# Designing a minibinder against GldH

The target is the gliding motility lipoprotein GldH from Flavobacterium.

Target sequence: MATLKSNKYFMFFLFLASSCNTYIEDEQIYQLINIENWKAKGSVKVKLYHYEKDTNFKKIIAVDSLFEVTNDSKYHYLTIIPEFLNDKPINDDMILLLNDSLEYRFTKVSFLRDTLKLANPTGFLGRKIIVRYNLKATVNEKEINYKDTLKSERQSSYISLDASLGKRIK

Starting minibinder, 71 residues: MKIEFIKLYKRKVKRNGKPIKRAIFIVYVKDDDKLSLRVFTFDFPISDKAFNRITPEAARDEIVEELERDS

Predicted structure:
Amino acid sequence: MATLKSNKYFMFFLFLASSCNTYIEDEQIYQLINIENWKAKGSVKVKLYHYEKDTNFKKIIAVDSLFEVTNDSKYHYLTIIPEFLNDKPINDDMILLLNDSLEYRFTKVSFLRDTLKLANPTGFLGRKIIVRYNLKATVNEKEINYKDTLKSERQSSYISLDASLGKRIK
Amino acid sequence: MKIEFIKLYKRKVKRNGKPIKRAIFIVYVKDDDKLSLRVFTFDFPISDKAFNRITPEAARDEIVEELERDS
């Protein structure tokens, strides 16, 4: 190709390559729940109750109890990771119950849509376009907005709560 | 910005109806004495044999690169 004269087909091909965009849509989920400032020692029993949205926790849908739970005493983090992740968007109200005694009630769970345009790392001149979803919710009457800087393809949403936000129920 | 600790969790998940393998890295980051947590995920085909070799140590350089892209 080194000897090609000015060639409109070569310029056209180069233009087509530079116009290709890669589209990726992230999941409307969270990967885990992290409780900060968790000072209690020992294992923690975890249940997550799912309720039909906007029923004031009167219509239960499901109960999840299969979690990998890590109580990190050095950093005071309680990390709660579902053993099975669902690819369906989260659209229910939830109660996280710890040790049958500490409760976090989630309402108004939604995902704020954002669009990131990144340089394409594969050598194409087009862009990598990522549709991202930042979680927000009301947790025990406190509005939580996880608008973080999801600036790379590999960063993922998670729920972070302070231990003190929990409501004791016994 | 300094990485304090990296935890790895491996899961089978569905994405768009397709089963995949997911590596979930929980990264504790300290920046000016403030501790924060970052979550990074890497998805692999269910048949990927390299998935079994994934460790925090093997992925550390790539995680650092991802953190440095955060502006």

Every structure and binding outcome here comes from computation, with nothing measured in the laboratory.

The binder rests three strands on the target. Along the first, Lys7, Arg11 and Arg15 form salt bridges with target Asp72, Glu68 and Asp26. The second lays Ile26 on target Leu32 and Tyr28 against target Tyr75 and Tyr77. The third pairs its backbone with target Arg154 and Ser156, while Glu66 reaches the same region from the second helix. Each design modifies the best binder so far, the incumbent, and is compared with it.

## Design 1

Arg11 to Asn, Arg22 to His and Thr41 to Asp alter all three strands. The arginines pair with target Glu68 and Glu27, and Thr41 engages target Gln31, Arg154 and Ser156. This binder is predicted to underperform the incumbent by a wide margin.

The pose shifts, both salt bridges vanish, and Asp41 keeps only a hydrogen bond to target Ser156. Losing positive charge against an acidic surface is a plausible cause.

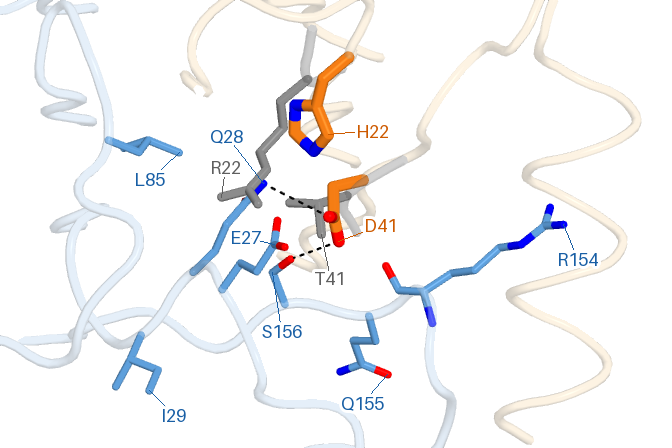
Thr41 to Asp and Arg22 to His near target Glu27, Arg154 and Ser156, with old side chains gray, new ones orange and target residues blue. In every panel, a dashed line is a polar contact in that particular model; some don't hold up in repeat predictions, and the text doesn't count them.

## Design 2

The replacements are Phe5 to Lys, Asn16 to Arg and Leu37 to Met. Phe5 has no steady partner, loop residue Asn16 grazes target Asp87, and Leu37 lies against target Asn34, Tyr77 and Tyr158. The modelled interface is better, and this design becomes the incumbent.

Lys5 forms a salt bridge with target Asp72, Arg16 hydrogen-bonds to target Glu25 and Asp87, and Met37 keeps the leucine's partners. The added positive charges probably suit these acidic patches, though no replacement is tested alone.

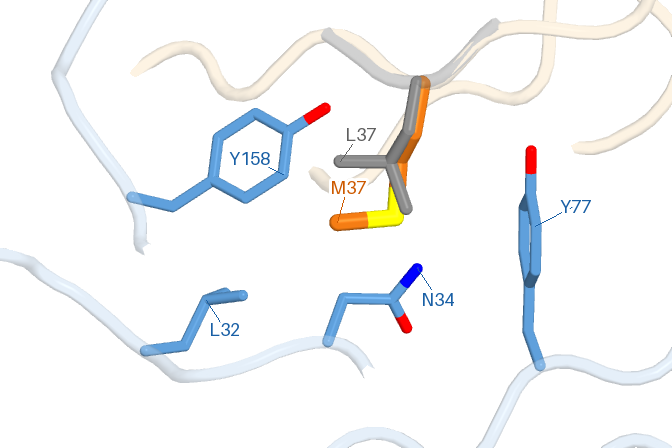
Leu37 to Met among target Leu32, Asn34, Tyr77 and Tyr158.

## Design 3

Lys5 to Asn and Lys7 to Gln neutralize two first-strand positions. Lys5 pairs with target Asp72, which Lys7 only brushes in this incumbent. Together they shift predicted binding very unfavorably.

Neither amide makes a firm contact, and binder Tyr28 also lets go of target Asp72. That carboxylate appears to need a positive partner nearby.

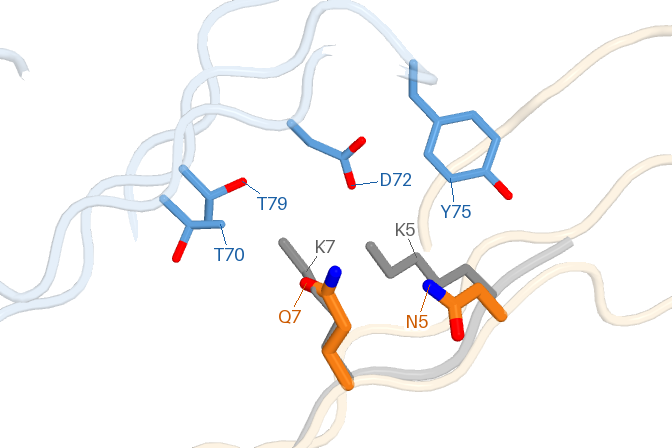
Lys5 to Asn and Lys7 to Gln near target Thr70, Asp72 and Tyr75.

## Design 4

Lys12 to Pro and Val13 to Ala lie late in the first strand, where Lys12 skims target Leu85 and Val13 leans on it. The pair boosts predicted affinity, and the new incumbent carries both alongside Lys5, Arg16 and Met37.

Pro12 sits against target Phe84, Ala13 still meets target Leu85, and both Pro12 and Lys14 form backbone hydrogen bonds with that leucine. Proline's restricted backbone may hold the strand in a shape suited to pairing, and the smaller alanine may allow a closer approach.

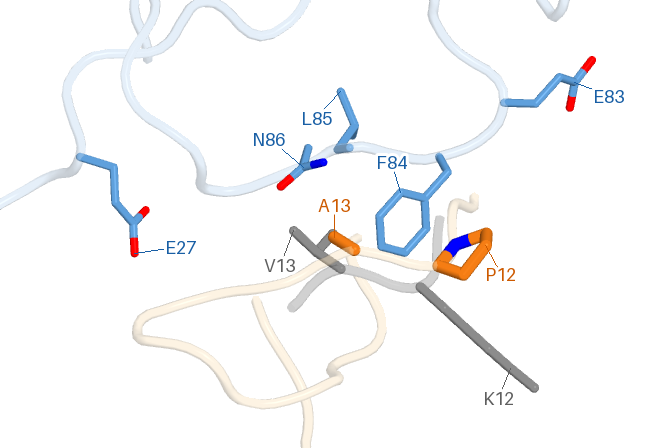
Lys12 to Pro and Val13 to Ala beside target Phe84 and Leu85.

## Design 5

This design combines Lys7 to Asn, Asp70 to Leu and Ser71 to Glu. Lys7 now pairs with target Asp72. Asp70, in the second helix, lightly touches target Lys151, Ser152 and Gln155, while Ser71 is free. Predicted affinity slips.

Leu70 reaches target Gln155 and Glu71 finds no partner, while Asn7 and Tyr28 lose hold of target Asp72. Either lost charge, at 7 or 70, could contribute.

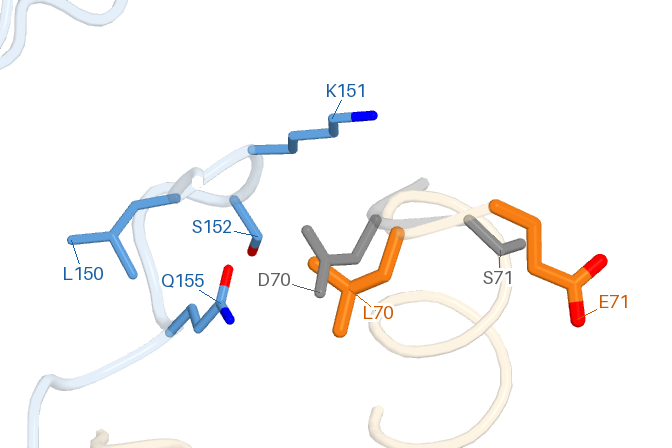
Asp70 to Leu and Ser71 to Glu near target Lys151, Ser152 and Gln155.

## Design 6

Ser36 to Glu, in the third strand, accompanies Asp70 to Leu. Ser36 only grazes target Tyr77, and Asp70 is similarly loose near target Lys151. Computed binding afterward is much weaker.

The binder moves, Glu36 has no steady partner, and Ile26 and Leu35 leave target Leu32 and Tyr75. The slight contacts of the replaced residues do not explain so large a change.

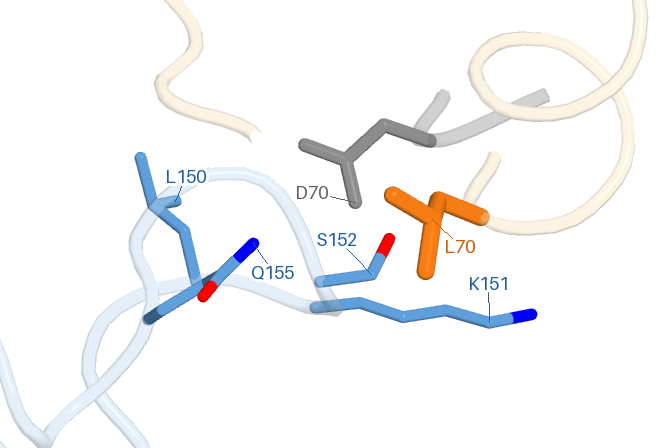
Asp70 to Leu near target Lys151, Ser152 and Gln155.

## Design 7

Next come Tyr28 to Pro, Leu35 to Ile and Phe42 to Leu. Tyr28 hydrogen-bonds to target Asp72 and, like Leu35, contacts target Tyr75 and Tyr77. Phe42 rests on target Arg154. This binder is predicted to underperform the incumbent.

Leu42 keeps its partner, but Pro28 and Ile35 retain only target Tyr75, and Lys5 loses its salt bridge. Proline lacks a backbone hydrogen-bond donor and may distort the second strand here.

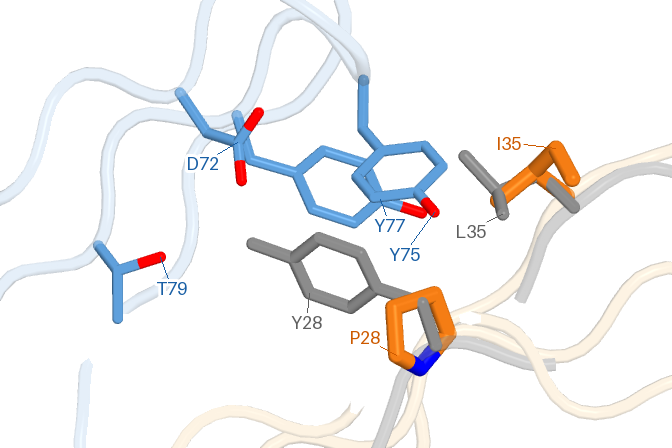
Tyr28 to Pro and Leu35 to Ile near target Asp72, Tyr75 and Tyr77.

## Design 8

Tyr28 to Ile changes the residue facing target Asp72, Tyr75 and Tyr77, while Val64 to Glu alters a helix position without target contacts. The modelled interface is about as good as the incumbent's, which stays.

Ile28 still covers both target tyrosines, and Glu64 remains free. The hydrogen bond from position 28 and the Lys7 salt bridge both disappear, suggesting that they are dispensable while hydrophobic packing persists.

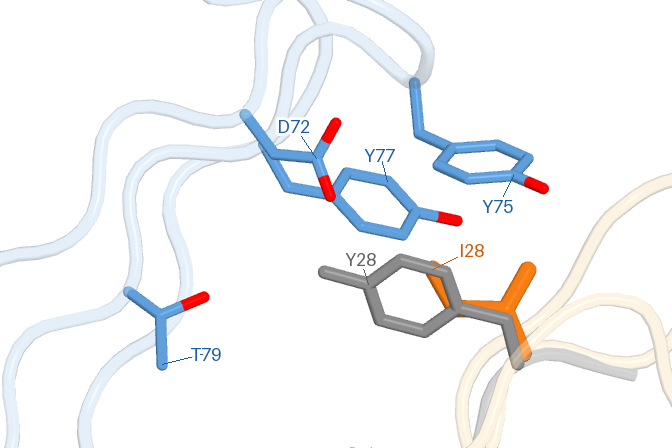
Tyr28 to Ile near target Asp72, Tyr75 and Tyr77.

## Design 9

The replacements are Lys5 to Val, Tyr28 to Leu and Glu66 to Tyr. Lys5 and Tyr28 both engage target Asp72, and Glu66 contacts target Ser152 and Arg154. They shift predicted binding very unfavorably.

In a changed pose, Val5 and Leu28 have no steady partners, and Tyr66 lies on target Leu116 and Leu118. Removing polar anchors at separate sites may let the binder slide.

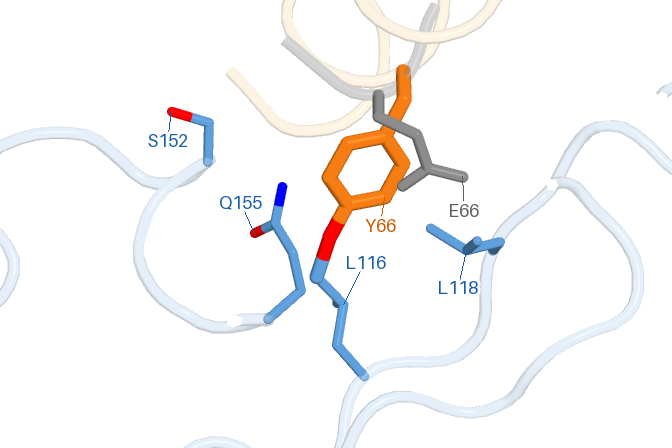
Glu66 to Tyr with target Leu116, Leu118, Ser152 and Gln155, the old binder overlaid on the new pose.

## Design 10

Pro12 to Lys joins Arg15 to Lys and Asp70 to Leu. Pro12 contacts target Phe84 and Leu85, whereas Arg15 and Asp70 only brush the regions around target Glu27 and Lys151. The combination severely compromises predicted affinity.

Lys15 gains contacts with target Glu25 and Glu27, but the pose shifts, Lys12 and Leu70 are unengaged, and Lys14 loses its backbone bond to target Leu85. This fits a shaping role for proline, although Leu70 confounds the comparison.

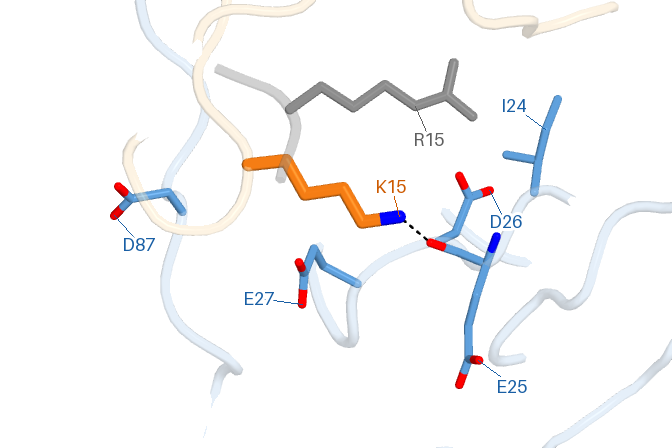
Arg15 to Lys near target Glu25, Asp26, Glu27 and Asp87.

## Design 11

Ile26 to Ala shortens a second-strand side chain resting on target Leu32, and Asp33 to Gly alters a loop residue with no steady partner. Predicted affinity is roughly preserved, and the incumbent stays.

Ala26 hardly reaches the leucine, Gly33 remains free, and Lys7 loses its salt bridge. New contacts from Glu4 and Lys5 to target Tyr75, and Tyr9 to target Thr79, may compensate.

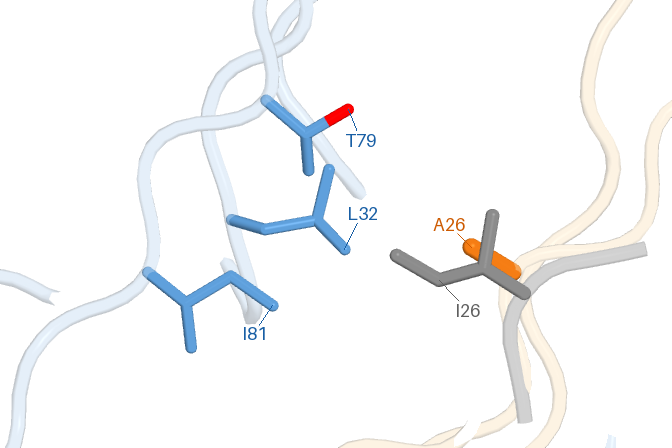
Ile26 to Ala near target Leu32, Thr79 and Ile81.

## Design 12

This design makes Arg15 to Lys, Arg16 to Gly and Asp70 to Glu. Arg15 and Asp70 touch the target only lightly, while Arg16 hydrogen-bonds to target Glu25 and, through its backbone, to target Glu27 and Asp87. Computed binding is about the same, so the incumbent remains.

Lys15 and Glu70 stay peripheral, and Gly16 keeps the bonds to target Glu27 and Asp87. The loop's backbone therefore seems more important than the arginine side chain.

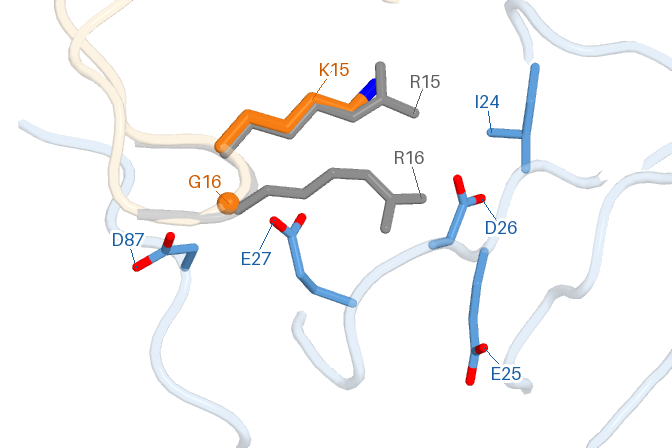
Arg15 to Lys and Arg16 to Gly near target Glu25, Glu27 and Asp87.

## Design 13

Tyr28 to Ile, facing target Asp72 and its neighboring tyrosines, is now paired with Asp70 to Leu, near target Lys151. This binder is predicted to fall far short of the incumbent.

Leu70 meets target Gln155, and the pose shifts so that Lys5 and Lys7 trade target Asp72 for Glu68. Ile28 merely grazes target Ile81. Since Ile28 is tolerated in design 8, suspicion falls on Leu70, perhaps because it removes an acid near the target lysine.

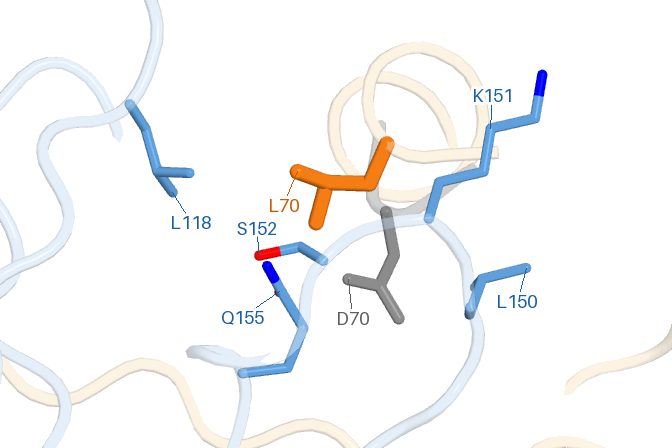
Asp70 to Leu near target Lys151, Ser152 and Gln155.

## Design 14

Glu4 to His, Tyr9 to His and Ala13 to Glu all lie in the first strand. Glu4 touches target Tyr75, Tyr9 engages target Glu68, Thr70 and Ile81, and Ala13 meets target Leu85. The modelled interface is far worse.

His4 keeps its partner, but the pose shifts and His9 hydrogen-bonds to target Glu68 instead of Thr70. Arg11 loses its salt bridge and Pro12 its backbone pairing. Glu13 scarcely touches target Leu85, plausibly because a charge suits that hydrophobic neighbor poorly.

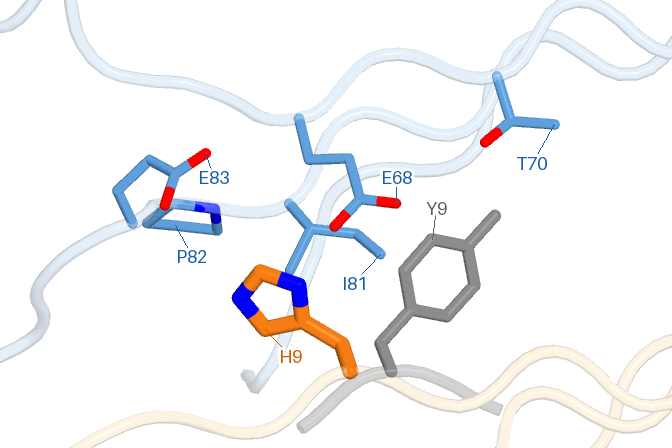
Tyr9 to His near target Glu68, Thr70 and Ile81.

## Design 15

The replacements are Lys5 to Asn, Ile24 to Tyr and Phe40 to Ile. Lys5 pairs with target Asp72, Ile24 in the second strand touches target Leu85, and Phe40 in the third covers target Arg154 and Gln155. Predicted binding shifts unfavorably.

Tyr24 adds hydrogen bonds to target Gln31 and packing with target Ile81. These gains apparently fail to offset the loss of the Lys5 salt bridge and of position 40's contact with target Arg154.

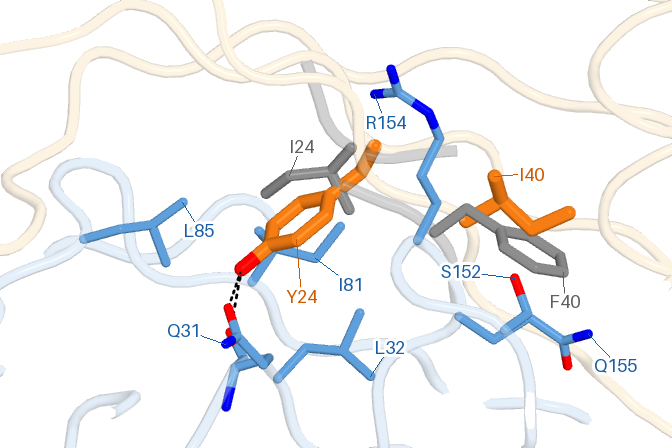
Ile24 to Tyr and Phe40 to Ile with target Gln31, Leu85, Arg154 and Gln155.

## Design 16

Glu4 to Gln, Ala13 to Ile and Lys14 to Gln revisit the first strand. Glu4 touches target Tyr75, Ala13 meets target Leu85, and Lys14 contacts target Phe84, Leu85 and Asp87. They compromise predicted affinity.

Gln4 and Ile13 keep their partners, but positions 12 and 14 both lose backbone pairing with target Leu85. Extra bulk at 13, or lost charge near target Asp87, may loosen this segment.

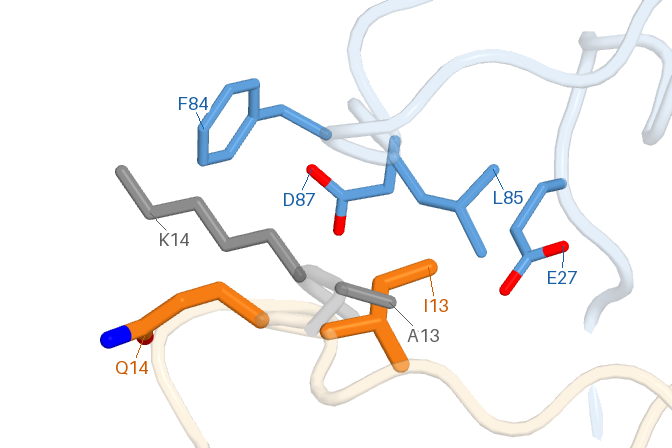
Ala13 to Ile and Lys14 to Gln near target Phe84, Leu85 and Asp87.

## Design 17

This design combines Tyr9 to Leu, Arg11 to Ile and Ser36 to Ile. Tyr9 hydrogen-bonds to target Thr70, Arg11 bonds to target Glu68 and the backbone of Pro82, and Ser36 grazes target Tyr77. Predicted affinity drops steeply.

Leu9 and Ile11 retain some packing, and Ile36 stays peripheral. Aliphatic side chains cannot supply the lost hydrogen bonds or salt bridge, which probably accounts for the decline.

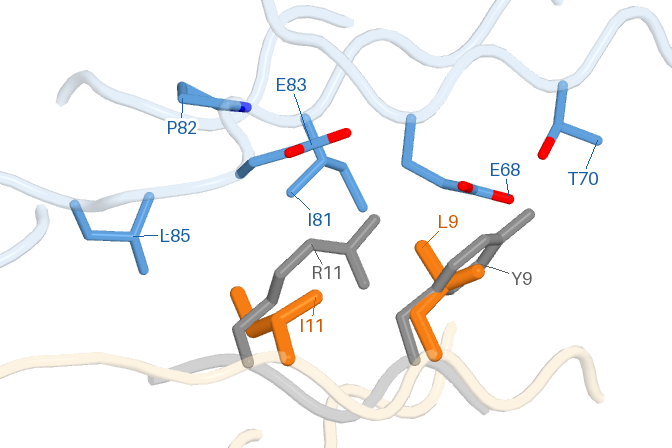
Tyr9 to Leu and Arg11 to Ile near target Glu68, Thr70, Ile81 and Pro82.

## Design 18

Arg16 to Trp alters the loop bonded to target Glu25, Glu27 and Asp87, while Leu35 to Ala trims a side chain lying on target Tyr75 and Tyr77. Computed binding is much weaker.

Neither new residue holds a steady contact, the pose shifts, and backbone pairing with target Leu85 disappears. Glycine is tolerated at 16, so tryptophan's bulk or the missing leucine is a likelier cause than lost charge.

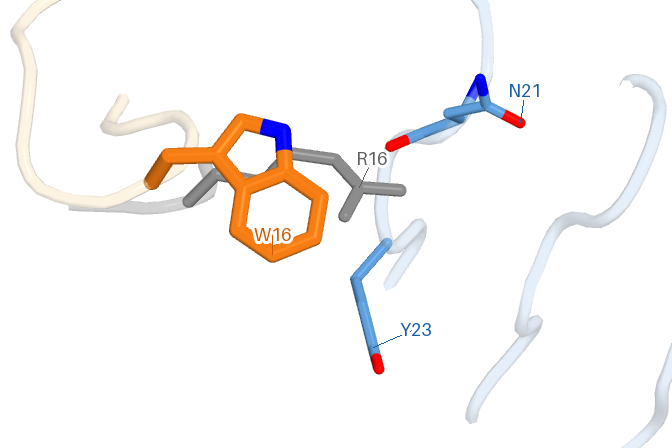
Arg16 to Trp with target Asn21 and Tyr23, the old binder overlaid on the new pose.

## What the predictions favor

Design 4 is the best overall, carrying Phe5 to Lys, Lys12 to Pro, Val13 to Ala, Asn16 to Arg and Leu37 to Met. Its interface is confidently modelled, and it is predicted to bind far better than the start.

Its sequence: MKIEKIKLYKRPAKRRGKPIKRAIFIVYVKDDDKLSMRVFTFDFPISDKAFNRITPEAARDEIVEELERDS

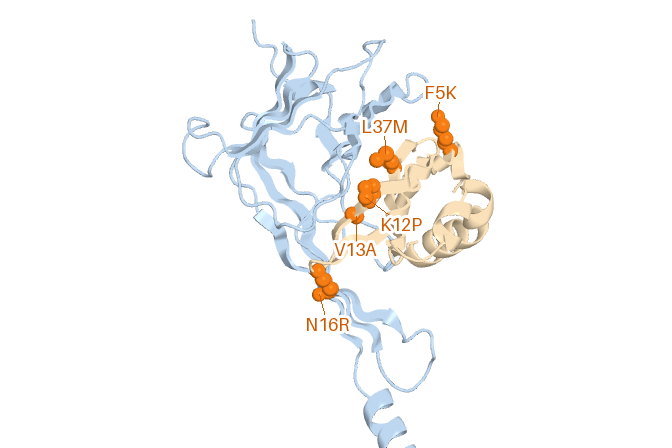
The whole complex, target pale blue and binder pale orange, with side chains changed from the start as orange spheres.

Because replacements come in groups, individual preferences are inferences. The predictions favor a positively charged first strand, with lysines at 5 and 7 facing target Asp72, Arg11 facing target Glu68, and Tyr9 donating a hydrogen bond to target Thr70. Pro12, a small residue at 13 and Lys14 support backbone pairing with target Leu85.

Target Tyr75, Tyr77 and Tyr158 appear to want hydrophobic cover, from tyrosine or isoleucine at binder position 28, leucine at 35 and methionine or leucine at 37. Binder Val39 and Thr41 pair with the target backbone, while Phe40, Phe42 and Glu66 flank target Arg154. Binder positions 26, 33 and 64 tolerate the changes tried, as do 15 and 16 when given lysine and glycine.

The predictions argue against stripping positive charge from binder positions 5, 7 and 11, placing bulk at 13 or tryptophan at 16, and using proline at 28. They also favor keeping position 70 acidic, since every design with leucine there is predicted to bind worse.